The target is a stress-response A/B barrel domain-containing protein from Cadophora, possibly one domain of it.

Target sequence: MGGIIRVIMCKIPSEKGQQEFIELYRTMGATAVKDKKPYIVSLTIGVIYPDERSKGFNVVGKTEFKDLDDMKYYEIECEAHQKMKVRAHEIGIEDYILAYYEPAVEVTH

Starting nanobody, with both chains numbered sequentially: QVQLVEYGGGSVQAGGYLRLSCVASGSISNISVVGWYRQAPGKERELVASIIRSGYTDYADSVKGRFTISRDNAKNTVYLQMNSLKPEDTAVYYCAAFDSLLPFSPYWGQGTQVTVSS

The predicted pose of the binder on its target:
């Protein structure tokens, strides 16, 4: 079984705001450490392709952690993530969906 | 379920000082970041200073060296010491608190007026 996947989908009305949010993730991903070492296994963020089924959500971030303890550290203790939250508030995010899970199936080719 | 109340606003001459307090109550165990914001008439609200759970602080360039944010965990209070005040610092000052489990929606205080006269 793999680690923990955390997904956040956001409604960000302005395209400028979408790009600013992506840049915040870039900075956070480059600087996030636990005990002075990188701990985020992987990080992706992107603009969602236009589609009515996305129900207005237009940016999606995905973070992978080794285990639930690292995901909890990300949420509660990680300095880089806390700094990002302050900046993200200024962007005008209208709504979000957040989920995290342990993958039950993993297939790679 | 977090309430924030700001204290310490008032009127002062340029070059003076004030100390603002933000007192938090309610379900505060998950508060990870506290920020001071200000809004002058006709301007957008701007971040002035922030402090995170570890004690790391950050400041807007316009207040660096003059303002200091600090925390007293025993009193659930965050302070903004404002020295060398300028007329440009005149604004309503707001405290905002960010829950670690809520990514973007801070709790807000009601604000306190700071007026700096020349």
């Amino acid at each position: 079984m793999g680690g923990i996947i955390r997904v956040i989908m956001c409604k960000i009305p302005s395209e400028k705001g979408q790009q600013e949010f992506i840049e915040l993730y870039r900075t956070m991903g480059a600087t996030a450490v636990k005990d002075k070492k990188p701990y985020i296994v992987s990080l992706t963020i992107g603009v969602i392709y236009p589609d009515e089924r996305s129900k207005g959500f237009n940016v999606v971030g995905k973070t992978e952690f080794k285990d639930l303890d690292d995901m909890k550290y990300y949420e509660i203790e990680c300095e880089a993530h806390q700094k990002m939250k302050v900046r993200a508030h200024e962007i005008g995010i209208e709504d979000y969906i957040l989920a995290y899970y342990e993958p039950a199936v993993e297939v790679t080719h | 379920q977090v309430q924030l109340v700001e204290y310490g606003g008032g009127s002062v001459q340029a070059g003076g000082y004030l100390r603002l307090s933000c007192v938090a109550s309610g379900s505060i165990s998950n508060i990870s970041v506290v920020g001071w914001y200000r809004q002058a008439p006709g301007k957008e609200r701007e971040l002035v200073a922030s402090i995170i759970r570890s004690g790391y602080t950050d400041y807007a360039d316009s207040v660096k060296g003059r303002f200091t944010i600090s925390r007293d965990n025993a009193k659930n209070t965050v302070y903004l010491q404002m020295n060398s005040l300028k007329p440009e610092d005149t604004a309503v000052y707001y405290c905002a608190a960010f829950d670690s489990l809520l990514p973007f929606s801070p709790y807000w205080g009601q604000g306190t007026q700071v007026t700096v006269s020349s």

All structures and binding effects described here were predicted by computer, and none was measured in a laboratory.

Round 1 tried S32N/R53W/Y56W/L102V, which was predicted to be harmless but no improvement. In the binder's CDR1, Ser32 had rested against the target's Gln82, whereas Asn32 hydrogen-bonded to the target backbone at Glu75 and Ile76. In CDR2, Trp56 covered the target's Glu79 and Lys83 as tyrosine had. Positions 53 and 102 only grazed the target before and after. The starting design remained the current lead.

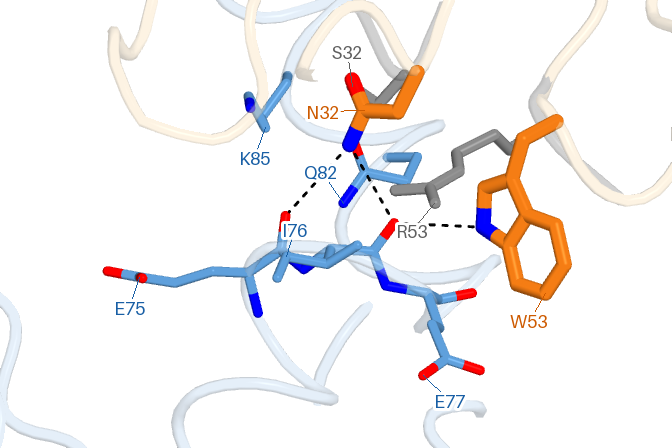
S32N and R53W near the target's Glu75, Ile76, Glu77 and Gln82, with old side chains gray, new ones orange and target residues blue. These views use one predicted model apiece and draw its polar contacts as dashes; only those that persist from model to model count as bonds in the text.

With I52T/F98W/D99N/F104Y in round 2, predicted affinity was higher. In CDR2, Thr52 kept isoleucine's contacts with the target's Glu79 and Gln82 and added a hydrogen bond to Glu79. In CDR3, Phe98 had reached only the target's His89, while the larger Trp98 also spanned Lys85 and Val86. Asn99 lost aspartate's backbone hydrogen bond to the target's Lys85. Tyr104 stayed among the target's Ile8, Phe21, Ala88 and Ile93 but gave up Cys10 and Tyr96. The gain belonged to the swaps as a set, and all four entered the current lead.

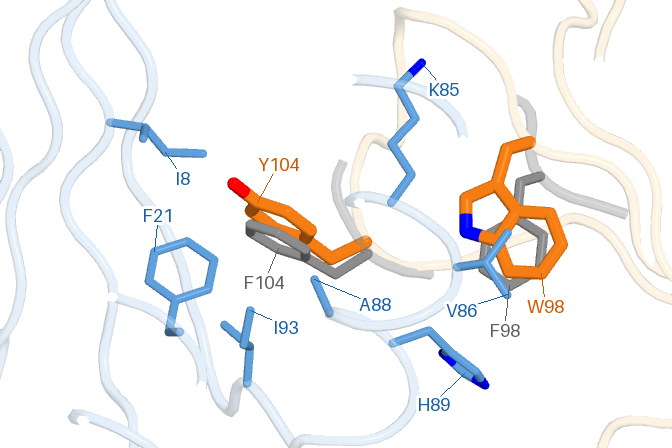
F104Y and F98W with the target's Ile8, Phe21, Lys85, Val86, Ala88, His89 and Ile93.

Round 3, S32V/V33D, scored far below the current lead, and the complex could not be modelled reliably. These CDR1 positions had lain against the target's Ile76, Gln82 and Val86, with the backbone of Val33 hydrogen-bonded to Gln82. Placing a charge against a hydrophobic valine was a plausible cost, although the two swaps were not separated.

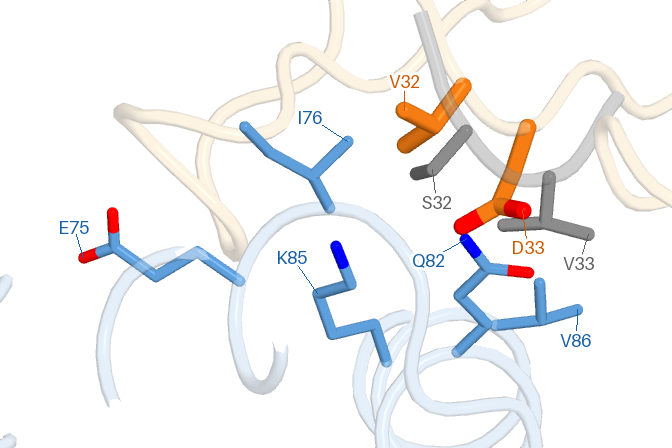
S32V and V33D beside the target's Ile76, Gln82 and Val86.

The CDR3 pair N99R/P103D in round 4 was predicted to be very harmful, leaving the binding position uncertain. Asn99 had only brushed the target's Lys85, but Pro103 had sat against Tyr96 on a target strand. Aspartate may have removed both a nonpolar contact and proline's restraint on the loop, and arginine may have brought like charge too close to Lys85.

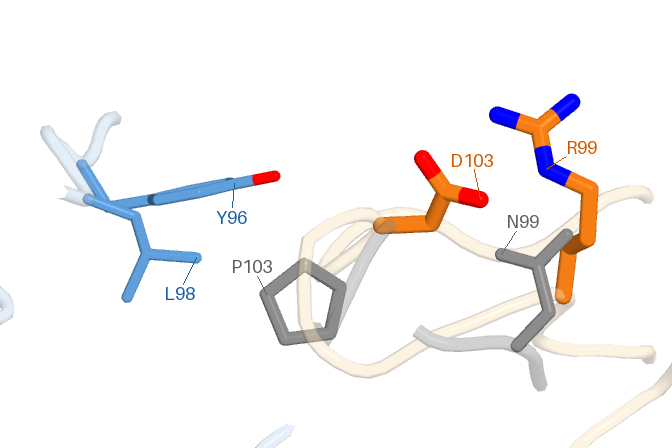
P103D and N99R, shown with the target's Tyr96 and Leu98.

In round 5, T52M lowered the predicted affinity. Methionine retained contact with the target's Glu79 and Gln82 and extended to Lys83, but it could not replace threonine's hydrogen bond to Glu79. The binder's Asn30 and Ser32 also slipped off the target's Ile76, despite new contacts elsewhere. A small hydroxyl group apparently suited this acidic spot better than a longer nonpolar chain.

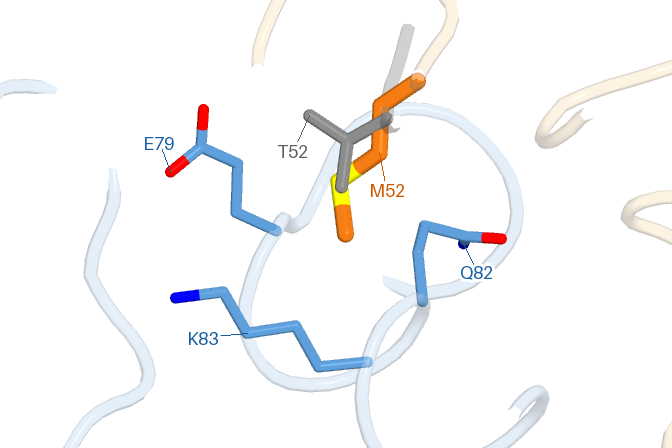
T52M next to the target's Glu79, Gln82 and Lys83.

Round 6 combined S32F/T52H/W98N/P106Q and scored far below the current lead, with no dependable model of the complex. Bulky rings replaced small residues beside the target's Ile76, Glu79 and Gln82. Meanwhile, polar amides replaced the tryptophan that had covered its Lys85, Val86 and His89 and the proline against His89. All three binder loops changed, so no single swap could be blamed.

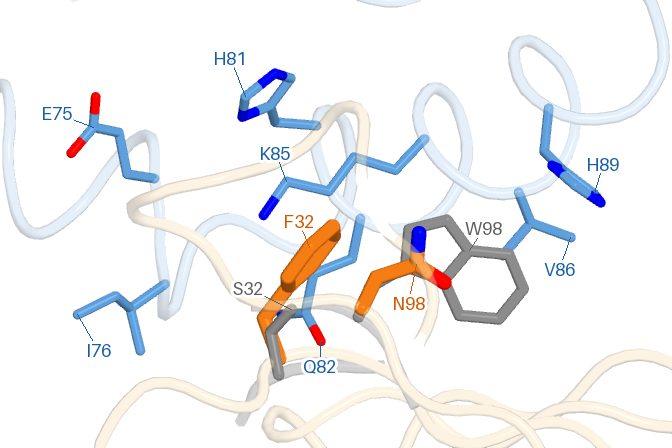
S32F and W98N laid onto the earlier design's pose, near the target's Ile76, Gln82, Lys85, Val86 and His89.

Predicted affinity was much lower after S54V in round 7. Ser54 in CDR2 had hydrogen-bonded to the target's Glu79, whereas valine, which lacks a hydroxyl, made no lasting contact. The binder's Asn30 and Ser32 again left the target's Ile76, and added CDR3 contacts did not compensate. As in round 5, the result suggested that Glu79 needed polar partners.

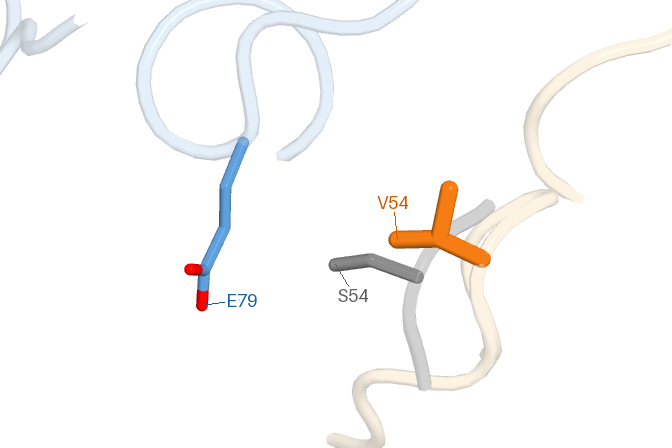
S54V beside the target's Glu79.

Round 8 introduced S32R/Y56D/P103K/Y104V, a set predicted to be severely harmful. No trustworthy bound arrangement emerged, so only the old contacts offered clues. Tyr104 had occupied the hydrophobic patch around the target's Ile8 and Phe21, which valine was probably too short to fill. The other swaps put charges where the binder had met the target's Ile76, Gln82, Lys83 and Tyr96.

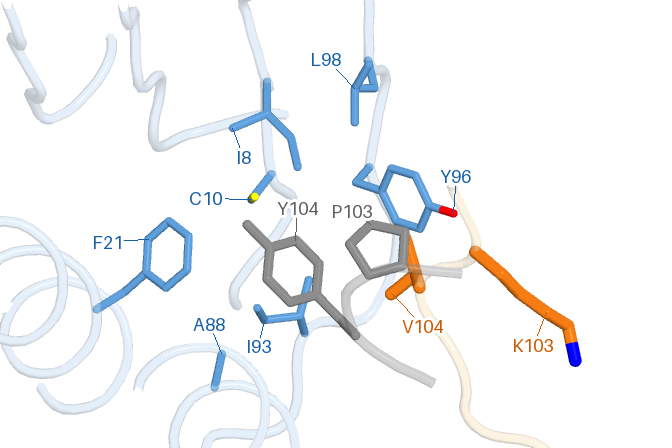
Y104V and P103K laid onto the earlier design's pose, with the target's Ile8, Phe21, Ala88, Ile93 and Tyr96.

W98F, in round 9, scored far below the current lead. Phenylalanine still met the target's Val86 and His89 but no longer reached Lys85. In CDR1, the contacts with the target's Ile76 disappeared, as did the backbone hydrogen bond from Val33 to Gln82. Because this reversed just one swap from round 2, it isolated the value of tryptophan, whose larger ring may have helped seat the neighboring loop.

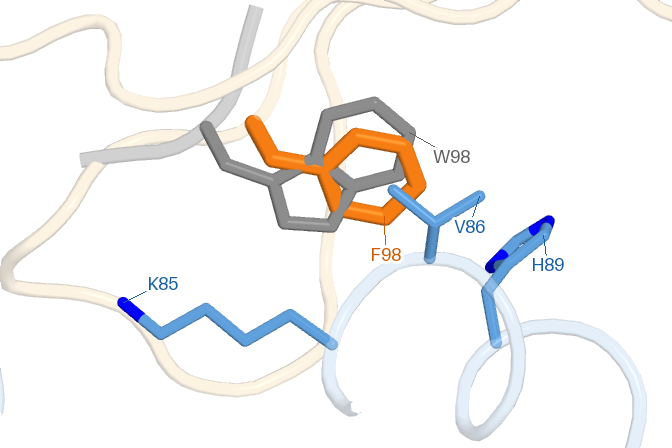
W98F against the target's Lys85, Val86 and His89.

Round 10 tested P106K, and predicted affinity fell steeply. Pro106 in CDR3 had lain against the target's His89, and with lysine the binder could not be placed with confidence. Proline offers a compact nonpolar surface and restricts the backbone, so a flexible, charged replacement may have cost both the contact and the loop's shape.

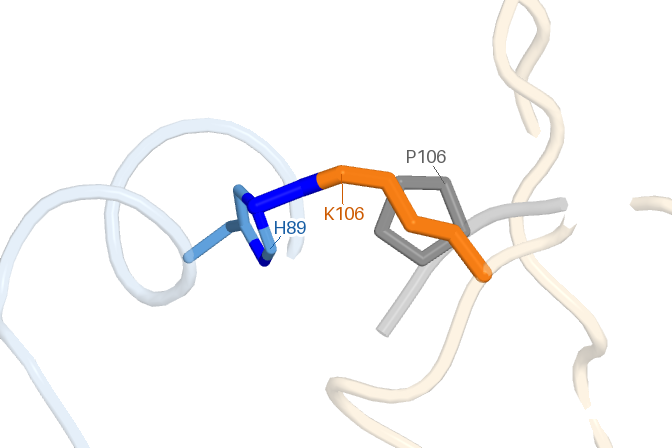
P106K near the target's His89.

The CDR3 swaps S100Q/S105N in round 11 were predicted to be helpful. Gln100 rested against the target's Glu75, as serine had. Ser105 had only skimmed the target's His89, whereas the longer Asn105 hydrogen-bonded to it. That bond was a reasonable explanation, though neither swap was tested alone. Both were carried into the current lead.

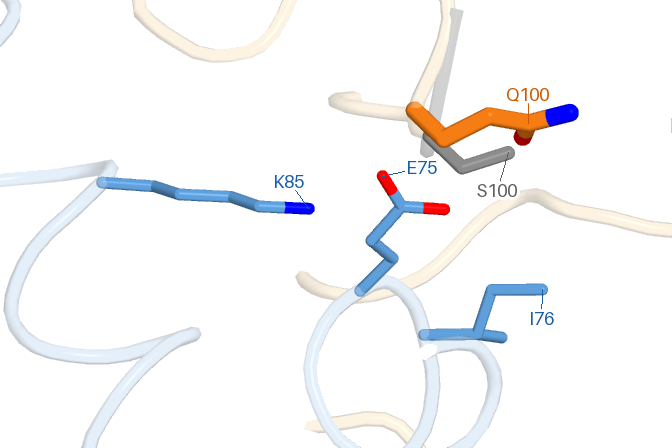
S100Q with the target's Glu75, Ile76 and Lys85.

Round 12, I31N/P106Q, gave a much lower predicted affinity and no reliable complex. Ile31 in CDR1 had made no consistent target contact, although it might have supported its own loop. Pro106 had touched the target's His89, and round 10 had already shown its sensitivity. Losing the proline was therefore a likely cause, without ruling out a cost at position 31.

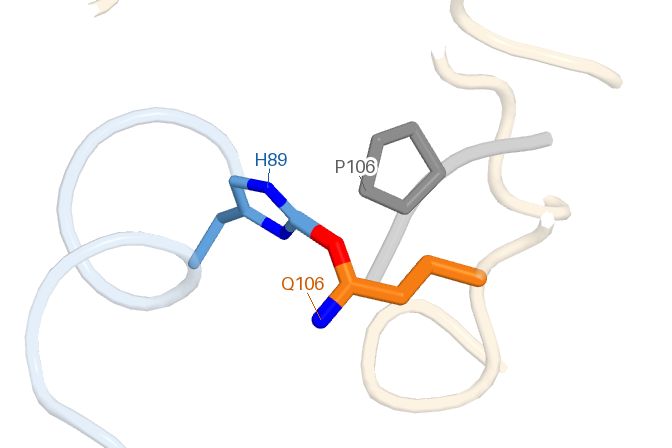
P106Q beside the target's His89.

N30L was predicted to be harmful in round 13. Asn30 in CDR1 had nestled against the target's Ile76, but leucine made only glancing contact. The binder's framework Tyr37 gained contact with the target's His89 without offsetting the loss. Matching one hydrophobic residue to another evidently did not guarantee a closer fit.

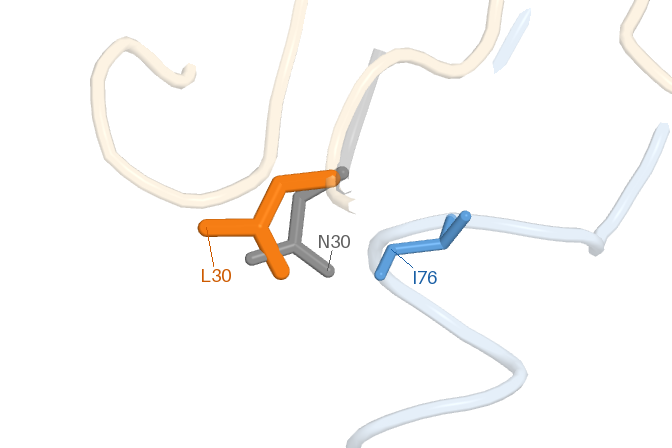
N30L near the target's Ile76.

In round 14, Y56Q scored above the current lead and replaced it. Tyr56 in CDR2 had simply leaned on the target's Lys83. Glutamine hydrogen-bonded to that lysine and also contacted Glu79. An amide can both donate and accept hydrogen bonds, which probably suited these oppositely charged neighbors. The gain came despite lost contacts between the binder's Arg53 and the target's Glu77, and between its Tyr104 and the target's Met84.

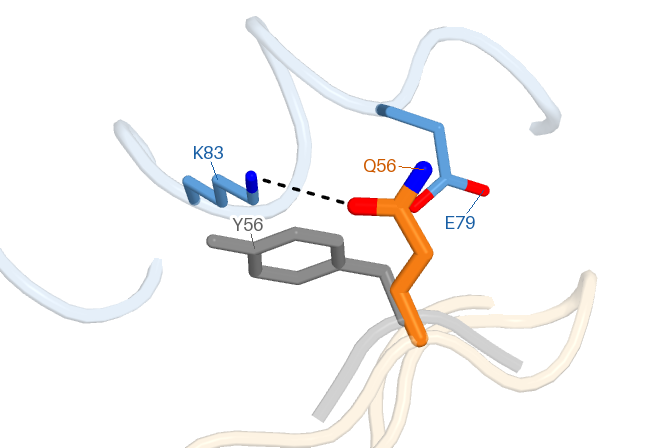
Y56Q with the target's Glu79 and Lys83.

For S54T/W98F in round 15, predicted affinity was far lower. Thr54 preserved the hydrogen bond to the target's Glu79, and this time Phe98 reached Lys85, Val86 and His89, so the direct contacts did not explain the drop. As in round 9, however, CDR1 lost its hold on the target's Ile76 and the backbone bond from Val33 to Gln82. The repetition suggested that Trp98 mattered for the binder's overall seating.

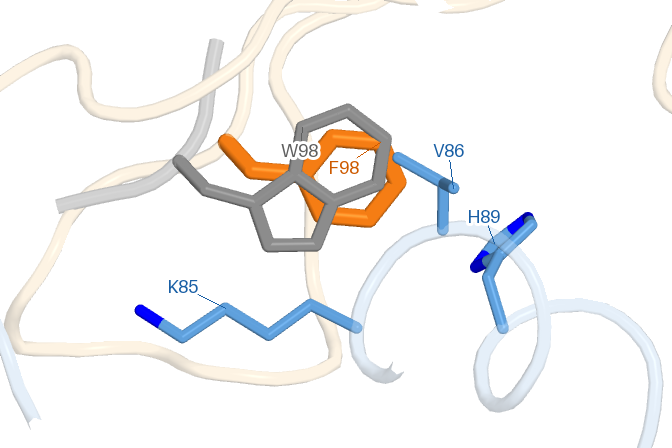
W98F alongside the target's Lys85, Val86 and His89.

Round 16 paired V33L/S54T and was predicted to be strongly harmful. Leu33 still met the target's Gln82 and Val86 but lost the backbone hydrogen bond to Gln82, as did the binder's Arg53. Thr54 no longer bonded to the target's Glu79 and merely brushed Glu77. Since threonine had kept that bond in round 15, the larger leucine may have shifted CDR2, but neither swap was isolated.

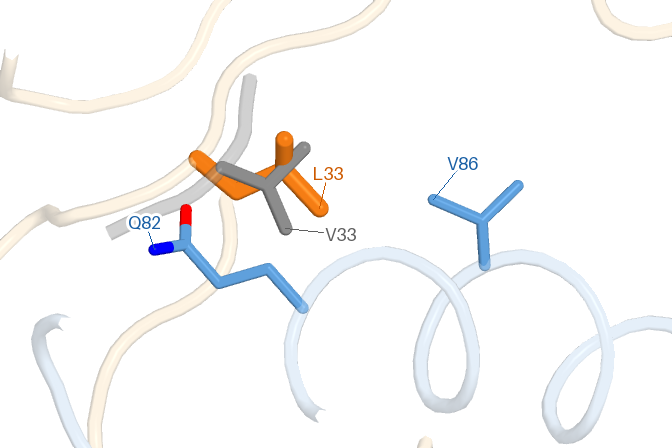
V33L against the target's Gln82 and Val86.

R53T raised the predicted affinity in round 17 and joined the current lead. Arg53 in CDR2 had touched the target's Ile76 and formed a salt bridge with Glu77. Threonine gave these up, kept the backbone hydrogen bond to Gln82, and added a side-chain bond and close contact there. The binder's Ser32 gained a bond to the target's Ile76 backbone, and the Ser54 backbone gained one to Glu79, although Tyr104 lost its backbone bond to His89. A close polar network seemed to be worth more than the salt bridge.

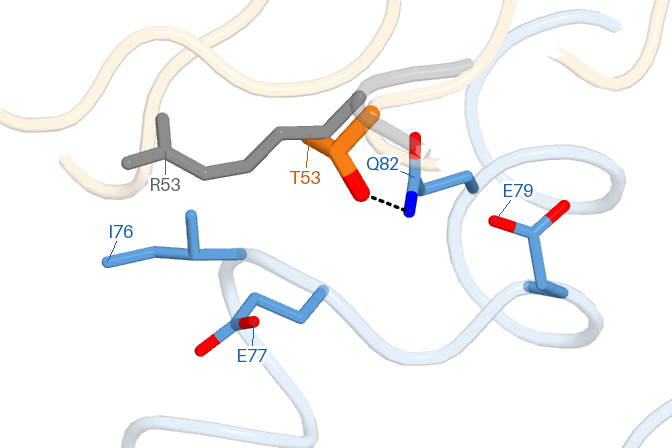
R53T among the target's Ile76, Glu77, Glu79 and Gln82.

Round 18, T52M/T53S/Q56Y/P106K, scored far below the current lead and yielded no credible bound structure. The three CDR2 residues replaced had hydrogen-bonded to the target's Glu79, Gln82 and Lys83, and Pro106 had contacted its His89. Methionine at 52, tyrosine at 56 and lysine at 106 had each been the poorer choice in earlier single comparisons, so little could be learned about Ser53.

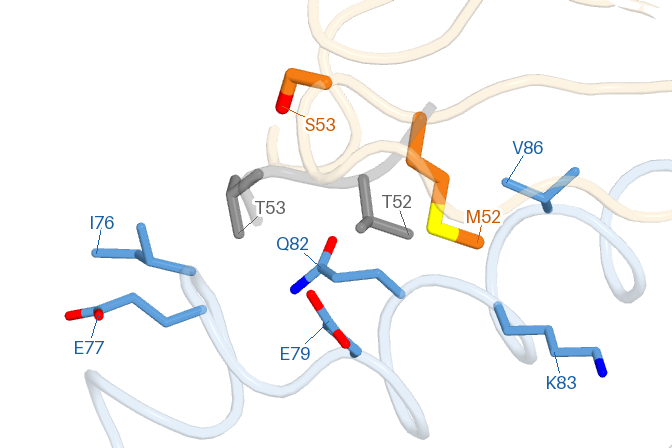
T52M and T53S near the target's Glu79, Gln82 and Lys83.

Y104N in round 19 was predicted to be very harmful. The CDR3 tyrosine had bridged the target's Ile8, Phe21, Ala88 and Ile93, while asparagine retained only Ile93. A short polar side chain presumably left most of this hydrophobic patch unfilled.

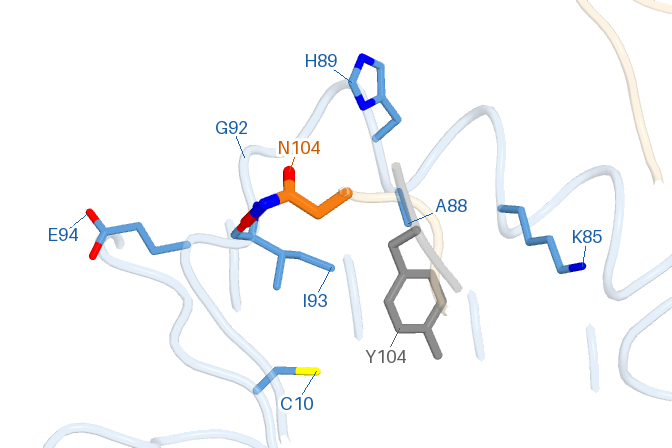
Y104N with the target's Cys10, Ala88, His89 and Ile93.

The best design overall was the one from round 17. It carried I52T/R53T/Y56Q/F98W/D99N/S100Q/F104Y/S105N, had a confidently modelled interface, and scored far above the starting nanobody in predicted binding.

Final sequence: QVQLVEYGGGSVQAGGYLRLSCVASGSISNISVVGWYRQAPGKERELVASITTSGQTDYADSVKGRFTISRDNAKNTVYLQMNSLKPEDTAVYYCAAWNQLLPYNPYWGQGTQVTVSS

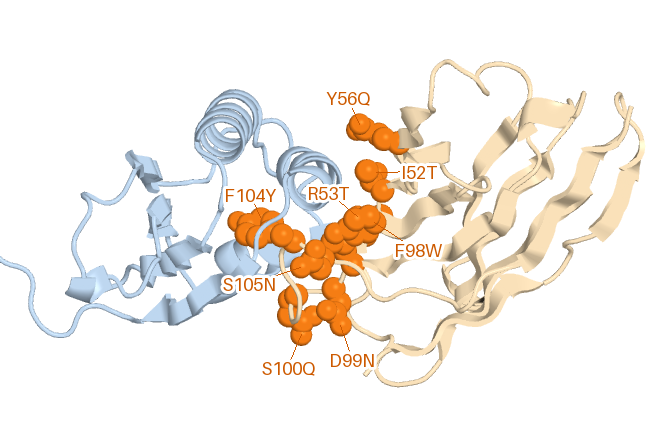
The whole final complex, with the target pale blue, the binder pale orange and side chains that differ from the start as orange spheres.

Along the target's helical surface at Glu79, Gln82 and Lys83, the predictions favored neutral hydrogen-bonding side chains in CDR2: threonine at binder positions 52 and 53, serine at 54 and glutamine at 56. Nonpolar replacements at 52 or 54 were disfavored, and a salt bridge to the target's Glu77 was dispensable. In CDR1, they favored keeping Asn30 and Ser32 against the target's Ile76, and Val33 against its Gln82 and Val86, although positions 32 and 33 were changed only in combinations.

In CDR3, the predictions favored large aromatic residues: tryptophan at 98 across the target's Lys85, Val86 and His89, and a ring such as tyrosine at 104 against its Ile8, Phe21, Ala88 and Ile93. The target's His89 was further surrounded by the binder's Pro106, hydrogen-bonding Asn105 and framework Tyr37 and Trp108. The clearest changes to avoid were shrinking position 98 or 104, replacing Pro106 and removing the hydroxyls facing the target's Glu79. On weaker evidence from combined swaps, the predictions also argued against putting charge at binder positions 33 and 103, where valine and proline met the target's Val86 and Tyr96.